# Editing a minibinder against a Brachybacterium aminoglycoside phosphotransferase domain-containing protein

Target sequence: MTHRLRWADLPLPVRSRVEARLGAPILETRSATGGFSSSSAEIVTTAGGHRAFVKAVTSRINGASEELNRREAATLAALPREVPAPRLLDAFSEEDWFVLLIEVAEGALPQQPWRPLELDVVLEALDTLAQVATPTPLPEVPDLETLLGPDLRGFDRVTADQPPDLDPWLRERLGPLREAAERGVVSLAGDTLCHSDLRADNLLVTVDGQVRIVDWAWAARGARFADALQLLASVDDRSGTLEVSARIDAVMARHGTPTEVATDLLAGILGFFVDAARLPTDPSLPTLREHRRATRDQLFPMVRARWTREGRD

Starting binder sequence: MKTYYDYQVEFFEYLEDNPSDKDPLDAFLEFLKAKGISDSSKEGLKILFLFNFFMGGAISDFLKNK

A model of the two together, with the target as the first chain:
């Protein structure tokens, strides 16, 4: 069950405990969907004007959502204050419900297509996250290398069973691409708490350039550059106007890591999408095939340009 | 070790034998349950992580739209 329940659907003891924590009755609720935040929470407003995101779930309906909300609570509680994230106000269990109260974050989603200035302030926030979350305050979260490793070796399957439409440039370089991807997998090892779901929908930017990072359900342990690379790899820069490859170079330099390591990791990510692009239309999520193919096509020119620039031909 | 690709193929095969008009994530969670994988387990959450990470937040987006 992935059905998200509304405030009025919550048991009275749960609603009473939320109101007690916020100090007044709830007068107004609205769904936090569609562009406000990546959260699936409702925004509640008290008689005193206090606002909070309320996430509530019962395992009787959705065990995955309950566990993800518990992980978000643990992550928010452990984040250093310097991380630009909304604060955890409370987390509790009541009558088989797990309830999470989170500060309402200010700002708007970054404009799309990305504006360079917004991308830059976001990258600064990710640098702050990596700096203050190393060593990780949550060493028990899953490791990115372990989680992603098998999938980042997609060029292994591509080599064993080549797609008929495989680009000749890739076909001629499968050996070196597999080796690069393997180095990319190893490069994900690290002791930094990573957000692991970095995309425009999980970021809020104020008019004066302040950033908030939201939706911390997927935290993992890995390399200090991993979050920034995930975000930058998601940016369609085929026009070249955002200079994403140069921003990757700057990220790697700030983390004291050769920029070639980013090319290795990007080769692994490209390999995943080259491999997965041959999957048929998913009847349950029909846009996924389009996403796999679009991401392959967005990444390939940049990987090729970096490969050539680095003299790997 | 199974990848996103492997689970996607298995899910397609499952749907051929078990057609569904449920919401896509609900159908996928039923598939995991049929394989004996609890969606709140370490293994189930790893699978959901992979789908979320590589598919642009697809799990997160699905949960938000319900």
């Amino acid at each position: 069950m992935t059905h998200r329940l509304r405030w009025a659907d919550l048991p009275l003891p749960v609603r009473s405990r939320v109101e007690a924590r916020l100090g007044a009755p709830i007068l107004e609720t609205r769904s936090a969907t569609g562009g406000f935040s990546s959260s699936s929470a409702e925004i509640v407003t008290t008689a005193g004007g206090h606002r909070a995101f309320v996430k509530a779930v019962t395992s009787r309906i959705n065990g995955a959502s309950e566990e993800l909300n518990r992980r978000e609570a643990a992550t928010l509680a452990a984040l250093p204050r310097e991380v630009p994230a909304p604060r955890l106000l409370d987390a509790f269990s009541e009558e088989d419900w797990f309830v999470l109260l989170i500060e309402v974050a200010e700002g708007a989603l970054p404009q799309q297509p990305w504006r360079p200035l917004e991308l830059d302030v976001v990258l600064e926030a990710l640098d702050t996250l990596a700096q203050v979350a190393t060593p990780t305050p949550l060493p028990e979260v899953p490791d990115l290398e372990t989680l992603l490793g098998p999938d980042l070796r997609g060029f292994d399957r591509v080599t064993a069973d080549q797609p008929p439409d495989l680009d000749p440039w890739l076909r001629e370089r499968l050996g070196p691409l597999r080796e690069a991807a393997e180095r990319g997998v190893v490069s994900l090892a690290g002791d930094t708490l990573c957000h692991s779901d970095l995309r425009a929908d999980n970021l809020l930017v104020t008019v004066d350039g302040q950033v908030r990072i939201v939706d911390w359900a997927w935290a993992a342990r890995g390399a200090r550059f991993a979050d920034a690379l995930q975000l930058l790899a998601s940016v369609d820069d085929r026009s070249g106007t955002l200079e994403v490859s140069a921003r990757i170079d700057a990220v790697m330099a700030r983390h004291g890591t050769p920029t070639e390591v980013a090319t290795d990791l990007l080769a692994g990510i490209l390999g995943f999408f080259v491999d997965a692009a041959r999957l048929p239309t998913d009847p349950s999520l029909p846009t996924l095939r389009e996403h796999r193919r679009a991401t392959r096509d967005q990444l390939f020119p940049m990987v090729r340009a970096r490969w050539t620039r680095e003299g790997r031909d | 070790m199974k990848t996103y690709y492997d689970y996607q193929v298995e899910f397609f095969e499952y749907l051929e034998d078990n057609p569904s008009d449920k919401d896509p994530l609900d159908a996928f969670l039923e598939f995991l349950k049929a394989k004996g994988i609890s969606d709140s387990s370490k293994e189930g959450l790893k699978i959901l992580f992979l789908f979320n990470f590589f598919m642009g937040g697809a799990i997160s987006d699905f949960l938000k739209n319900k």

The binder's third helix lies against a hydrophobic patch formed by the target's Leu147, Leu148, Trp218 and Phe272, bordered by its charged Asp151, Asp197 and Arg292. The binder's first helix reaches the target's Arg157 and the loop from Leu279 to Ser284.

Every structure and outcome described here is computed, not measured. Edits are always to the binder, and each variant is compared with the parent sequence, the best design up to that point.

## Leu49 and Trp62

With leucine in place of Phe49 and tryptophan in place of Phe62, the modelled variant is seemingly a much weaker binder. Leu49 keeps the target's Leu147 and Trp218 but loses its Leu148 and Ser196, while Trp62 gains target Leu285 and Thr287. Poorer filling at position 49 may be responsible, though the edits are not separated.

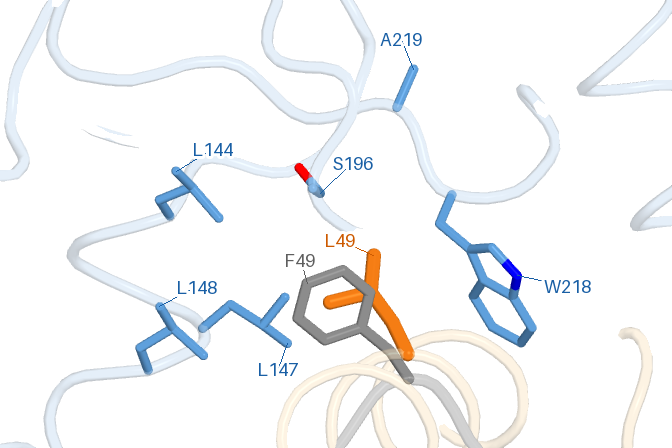
Leucine (orange) in place of Phe49 (gray), with target residues in blue, including Leu147, Leu148 and Trp218. In every panel, a dashed line is a polar contact in that particular model; the text counts only contacts that most of the models share.

## Arg4 and Leu39

With arginine in place of Tyr4 and leucine in place of Asp39, predicted binding falls far below that of the parent sequence. Tyr4 hydrogen-bonds to target Arg292, whereas Arg4 brings a like charge near it, a plausible source of repulsion. Leu39 retains the contact with target Ala64.

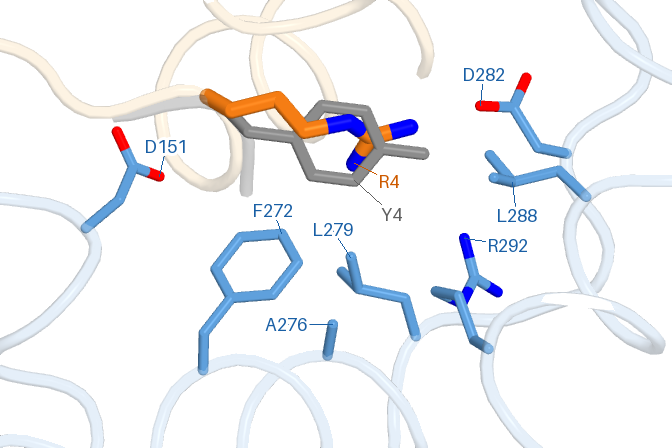
Arginine in place of Tyr4, with target Asp151, Phe272 and Arg292.

## Glu26

Glutamate in place of Asp26 draws a computed verdict of equivalent binder. The aspartate only grazes target Met1, and the glutamate finds no lasting partner.

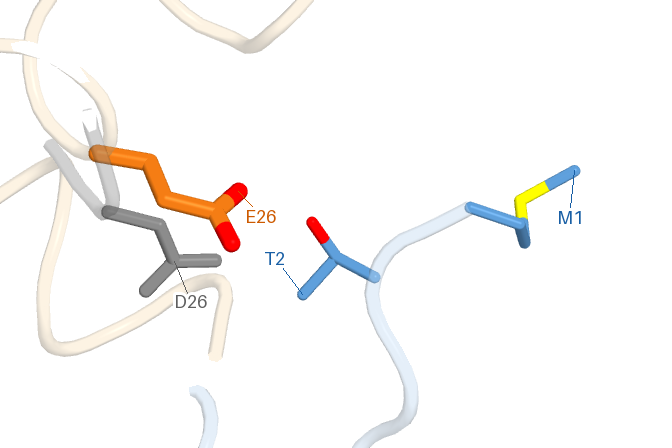
Glutamate in place of Asp26, with target Met1 and Thr2.

## Met63

With methionine in place of Leu63, the complex is predicted to form about as readily. Leucine merely brushes the target and methionine makes no steady contact, so little is at stake.

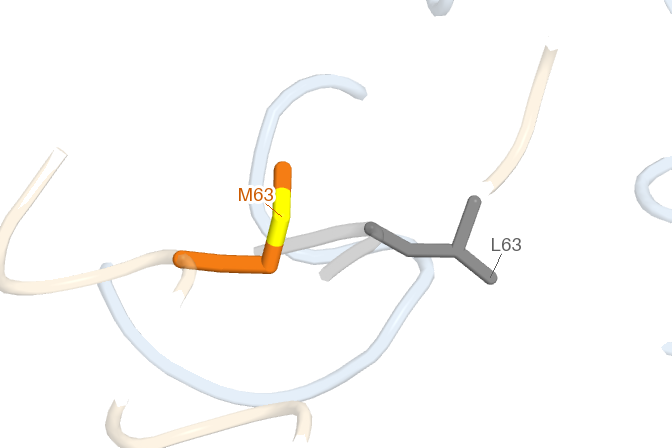
Methionine in place of Leu63, with the old binder overlaid on the new pose and no target residue near enough to draw.

## Asn56

Modelled with asparagine in place of Gly56, the variant is seemingly no different as a binder. Glycine hardly reaches target Arg199 and His291. Asn56 makes a backbone hydrogen bond to the first and rests against the second, but these added contacts bring no evident benefit.

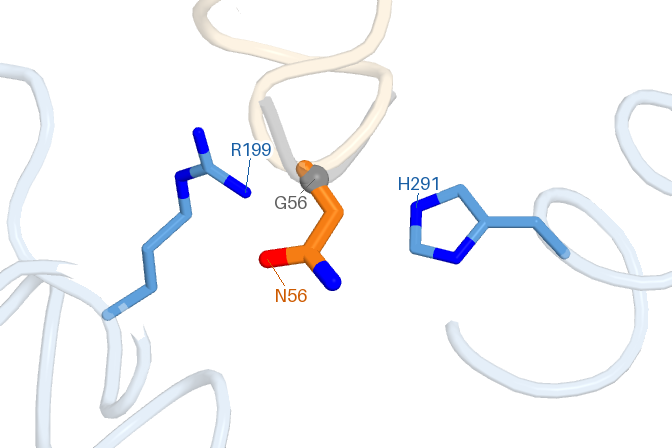
Asparagine in place of Gly56, with target Arg199 and His291.

## Lys25 and Ile53

With lysine in place of Leu25 and isoleucine in place of Phe53, predicted binding greatly underperforms the parent sequence. Phe53 lies against target Leu148 and Gln230, while Ile53 meets only target Asp197, a poor partner for a hydrocarbon. Lys25 gains target Gly35 and Phe36. Losing the ring may be the larger cost, but neither edit is tested alone.

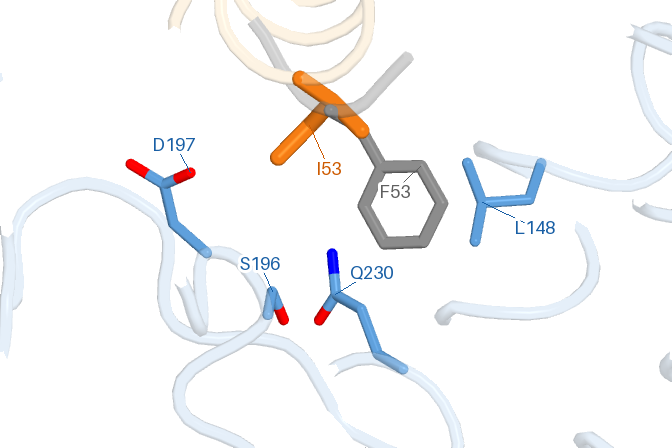
Isoleucine in place of Phe53, with target Leu148, Asp197 and Gln230.

## Phe50

For phenylalanine in place of Leu50, the predicted verdict is an impaired binder. Both side chains touch target Asp151, so the local contacts do not explain the result, although the binder's first helix loses some packing.

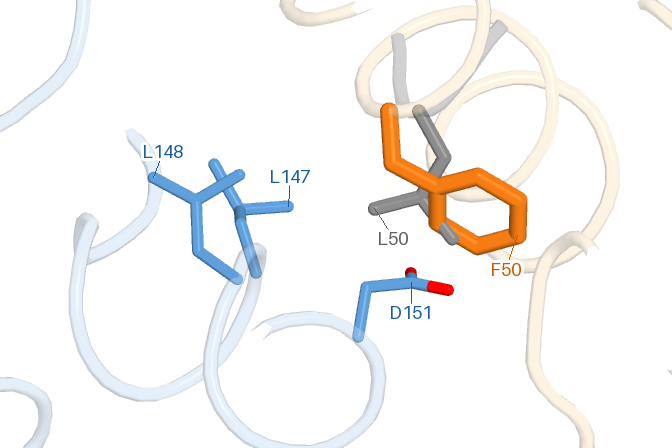
Phenylalanine in place of Leu50, with target Leu147, Leu148 and Asp151.

## Arg66

With arginine in place of Lys66, the complex is expected to form about as readily. This terminal residue keeps its charge and its contact with target Thr2, giving up target His3 at no apparent cost.

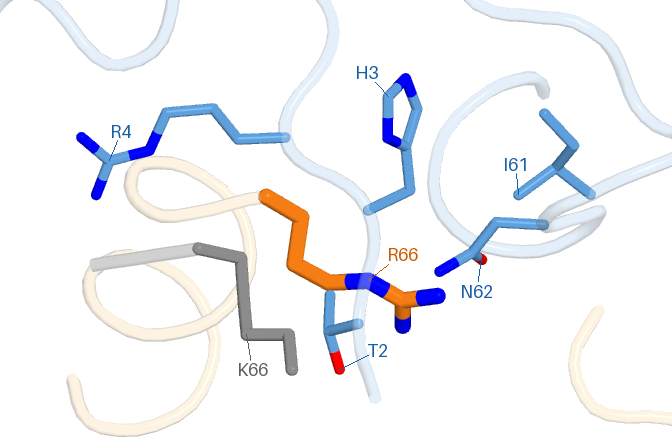
Arginine in place of Lys66, with target Thr2 and His3.

## Glu29

The variant with glutamate in place of Leu29 appears, in the modelled complex, to be a weaker binder. Leucine has no steady target contact, and glutamate only skims target Asn62. The binder's Tyr4 loses its hydrogen bond to target Arg292, but the cause is unclear; the new charge might disturb the binder's own packing.

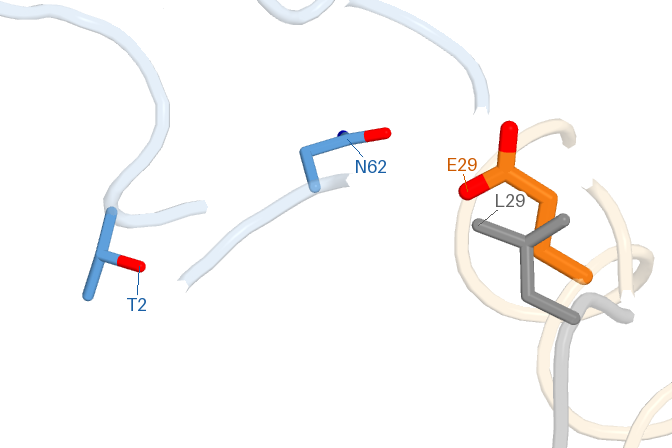
Glutamate in place of Leu29, with target Thr2 and Asn62.

## Asp55

With aspartate in place of Met55, predicted binding outperforms the parent sequence. Methionine lies against target Phe272, Leu288, His291 and Arg292. Aspartate gives up Phe272 but forms a salt bridge with Arg292, which now hydrogen-bonds to the binder's Gln8 instead of its Tyr4. Pairing that positive charge probably outweighs the lost hydrophobic contact. This variant becomes the parent sequence.

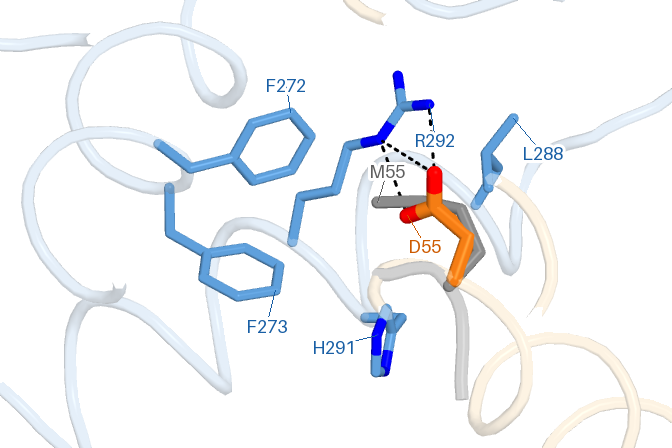
Aspartate in place of Met55, with target Phe272, Leu288, His291 and Arg292.

## Tyr8 and Ala9

Tyrosine in place of Gln8 and alanine in place of Val9 give a computed verdict of equivalent binder. Position 8 leaves target Arg292 for target Leu279 and Pro280, and position 9 loses a marginal contact. The pose shifts and the binder's Tyr4 regains its bond to Arg292, perhaps compensating. Neither edit is kept.

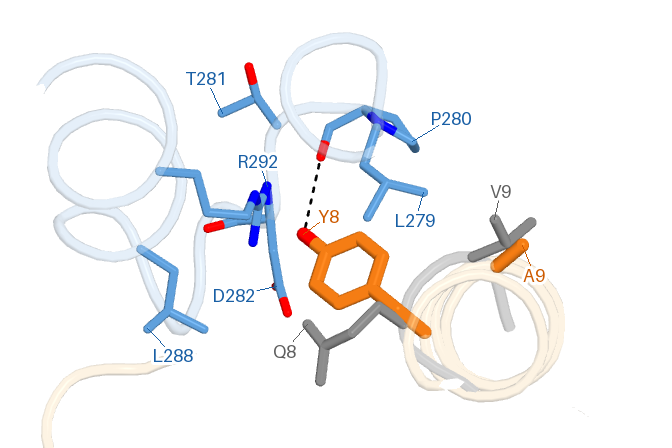
Tyrosine and alanine in place of Gln8 and Val9, with target Leu279, Pro280 and Arg292.

## Ile45 and Met50

With isoleucine in place of Leu45 and methionine in place of Leu50, the complex is predicted to form about as readily. Ile45 preserves the contacts with target Ala64, Glu67 and Leu68. Position 50 trades packing against target Leu148 for a glancing touch on target Leu147. Flexible methionine may be easier to accommodate here than the earlier phenylalanine.

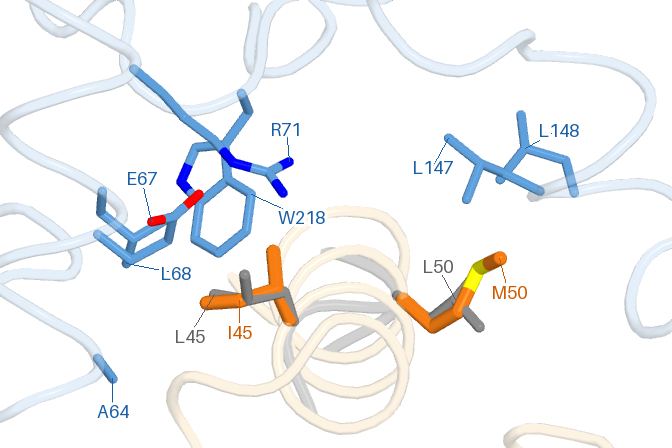
Isoleucine and methionine in place of Leu45 and Leu50, with target Ala64, Glu67, Leu68, Leu147 and Leu148.

## Ile39

Modelled with isoleucine in place of Asp39, the variant seemingly binds much as before. It still touches target Ala64 but loses the hydrogen bond to that residue's backbone. This tolerance of a hydrophobic side chain suggests that Arg4, more than Leu39, harmed the earlier variant.

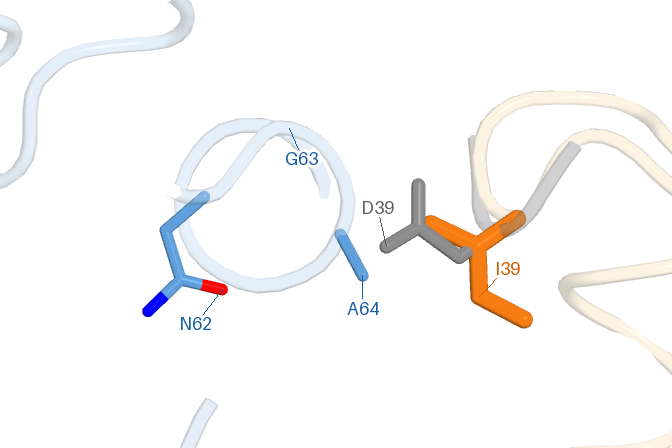
Isoleucine in place of Asp39, with target Gly63 and Ala64.

## Ala11 and Glu39

With alanine in place of Phe11 and glutamate in place of Asp39, predicted binding surpasses that of the parent sequence. Both edits shed an interaction: position 11 leaves target Leu285, and position 39 touches target Ala64 without the hydrogen bond. Elsewhere, the binder's Phe62 reaches Leu285 and its Tyr5 hydrogen-bonds to target Arg278. This rearrangement may explain the gain, which cannot be assigned to either edit. Both are carried forward.

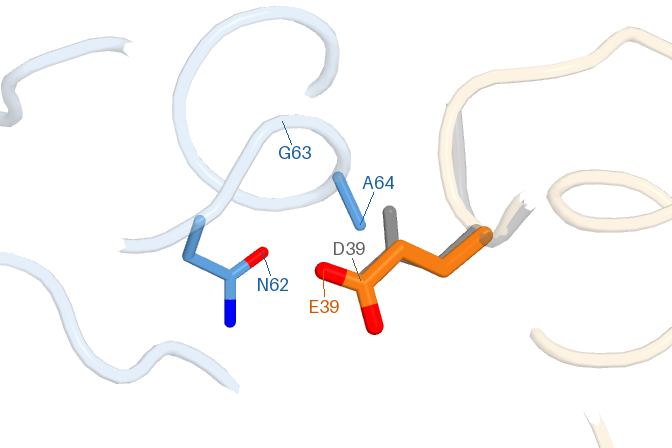
Glutamate in place of Asp39, with target Asn62, Gly63 and Ala64.

## Met49 and Thr60

For methionine in place of Phe49 and threonine in place of Ser60, the predicted verdict is a severely impaired binder. Met49 gains target Pro142 but loses target Leu148 and Ser196. Thr60 lacks serine's hydrogen bond to target Asp201, and the pose shifts.

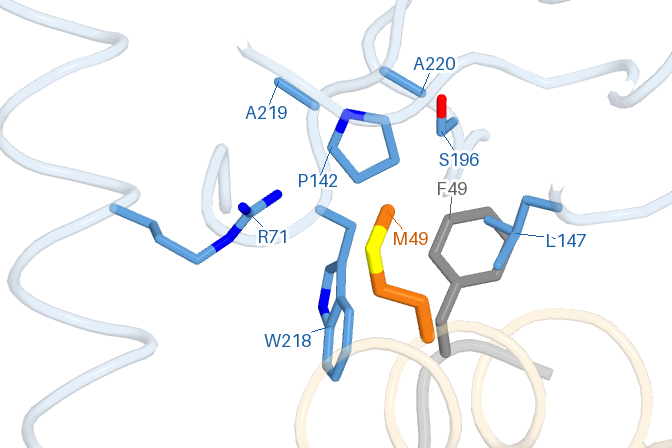
Methionine in place of Phe49, with target Pro142, Leu147, Ser196 and Trp218.

## Met49

With methionine in place of Phe49 as the only edit, the complex is predicted to form far less readily. The same contacts change at position 49 and the pose shifts again, so this edit suffices for a large loss. Methionine and leucine both miss target Leu148 and Ser196, suggesting that the pocket beside target Trp218 needs a broad, flat ring as well as hydrophobicity.

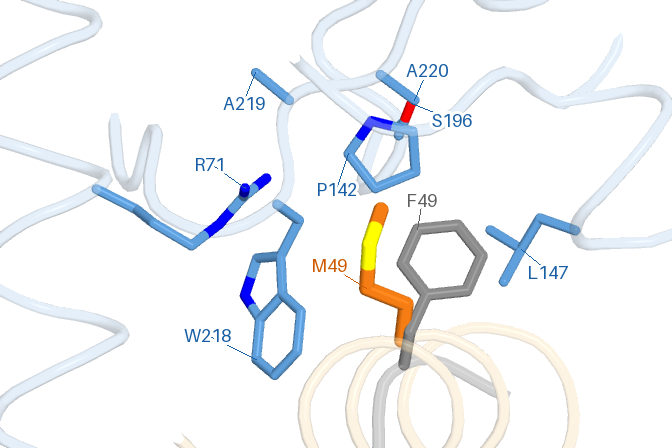
Methionine alone in place of Phe49, with target Pro142, Leu147, Ser196 and Trp218.

## Asp12

The variant with aspartate in place of Phe12 is, as modelled, seemingly a weaker binder. Phenylalanine covers target Pro280, Thr281 and Pro283. Aspartate offers a hydrogen bond to the backbone of target Asp282 instead, probably a poor exchange for a ring resting on nonpolar prolines.

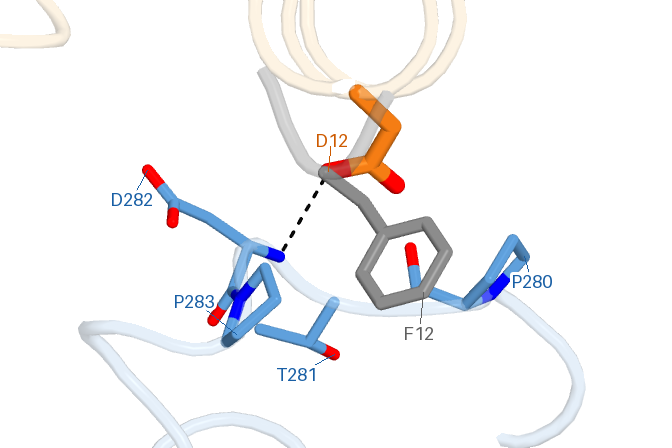
Aspartate in place of Phe12, with target Pro280, Thr281, Asp282 and Pro283.

## The resulting design

The best design carries Ala11, Glu39 and Asp55. It is predicted to bind better than the starting sequence, with a confidently modelled interface.

Final binder sequence: MKTYYDYQVEAFEYLEDNPSDKDPLDAFLEFLKAKGISESSKEGLKILFLFNFFDGGAISDFLKNK

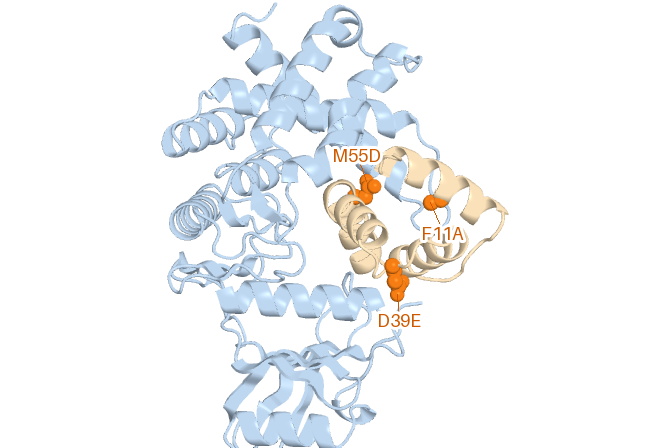
The final complex, with the target pale blue, the binder pale orange and the side chains that differ from the start as orange spheres.

## What the target asks of a binder

The predictions favor aromatic rings at binder position 49, against the target's Leu147, Leu148 and Trp218, and at position 12, against its proline-rich loop. Phe53 and Tyr4 also seem worth keeping, although each was changed only in a paired edit. The binder's Phe54 and Tyr5 make extensive contacts but remain untested.

Beside target Arg292, the predictions favor aspartate at binder position 55 and appear to disfavor a positive charge at position 4. Alanine at 11 and glutamate at 39 are favored as a pair. Binder positions 26, 56, 63 and 66 tolerate the edits tried, and position 45 appears to accept leucine or isoleucine. On the computed evidence, the edits to avoid are those that remove the rings at 12 or 49, put phenylalanine at 50, or put glutamate at 29.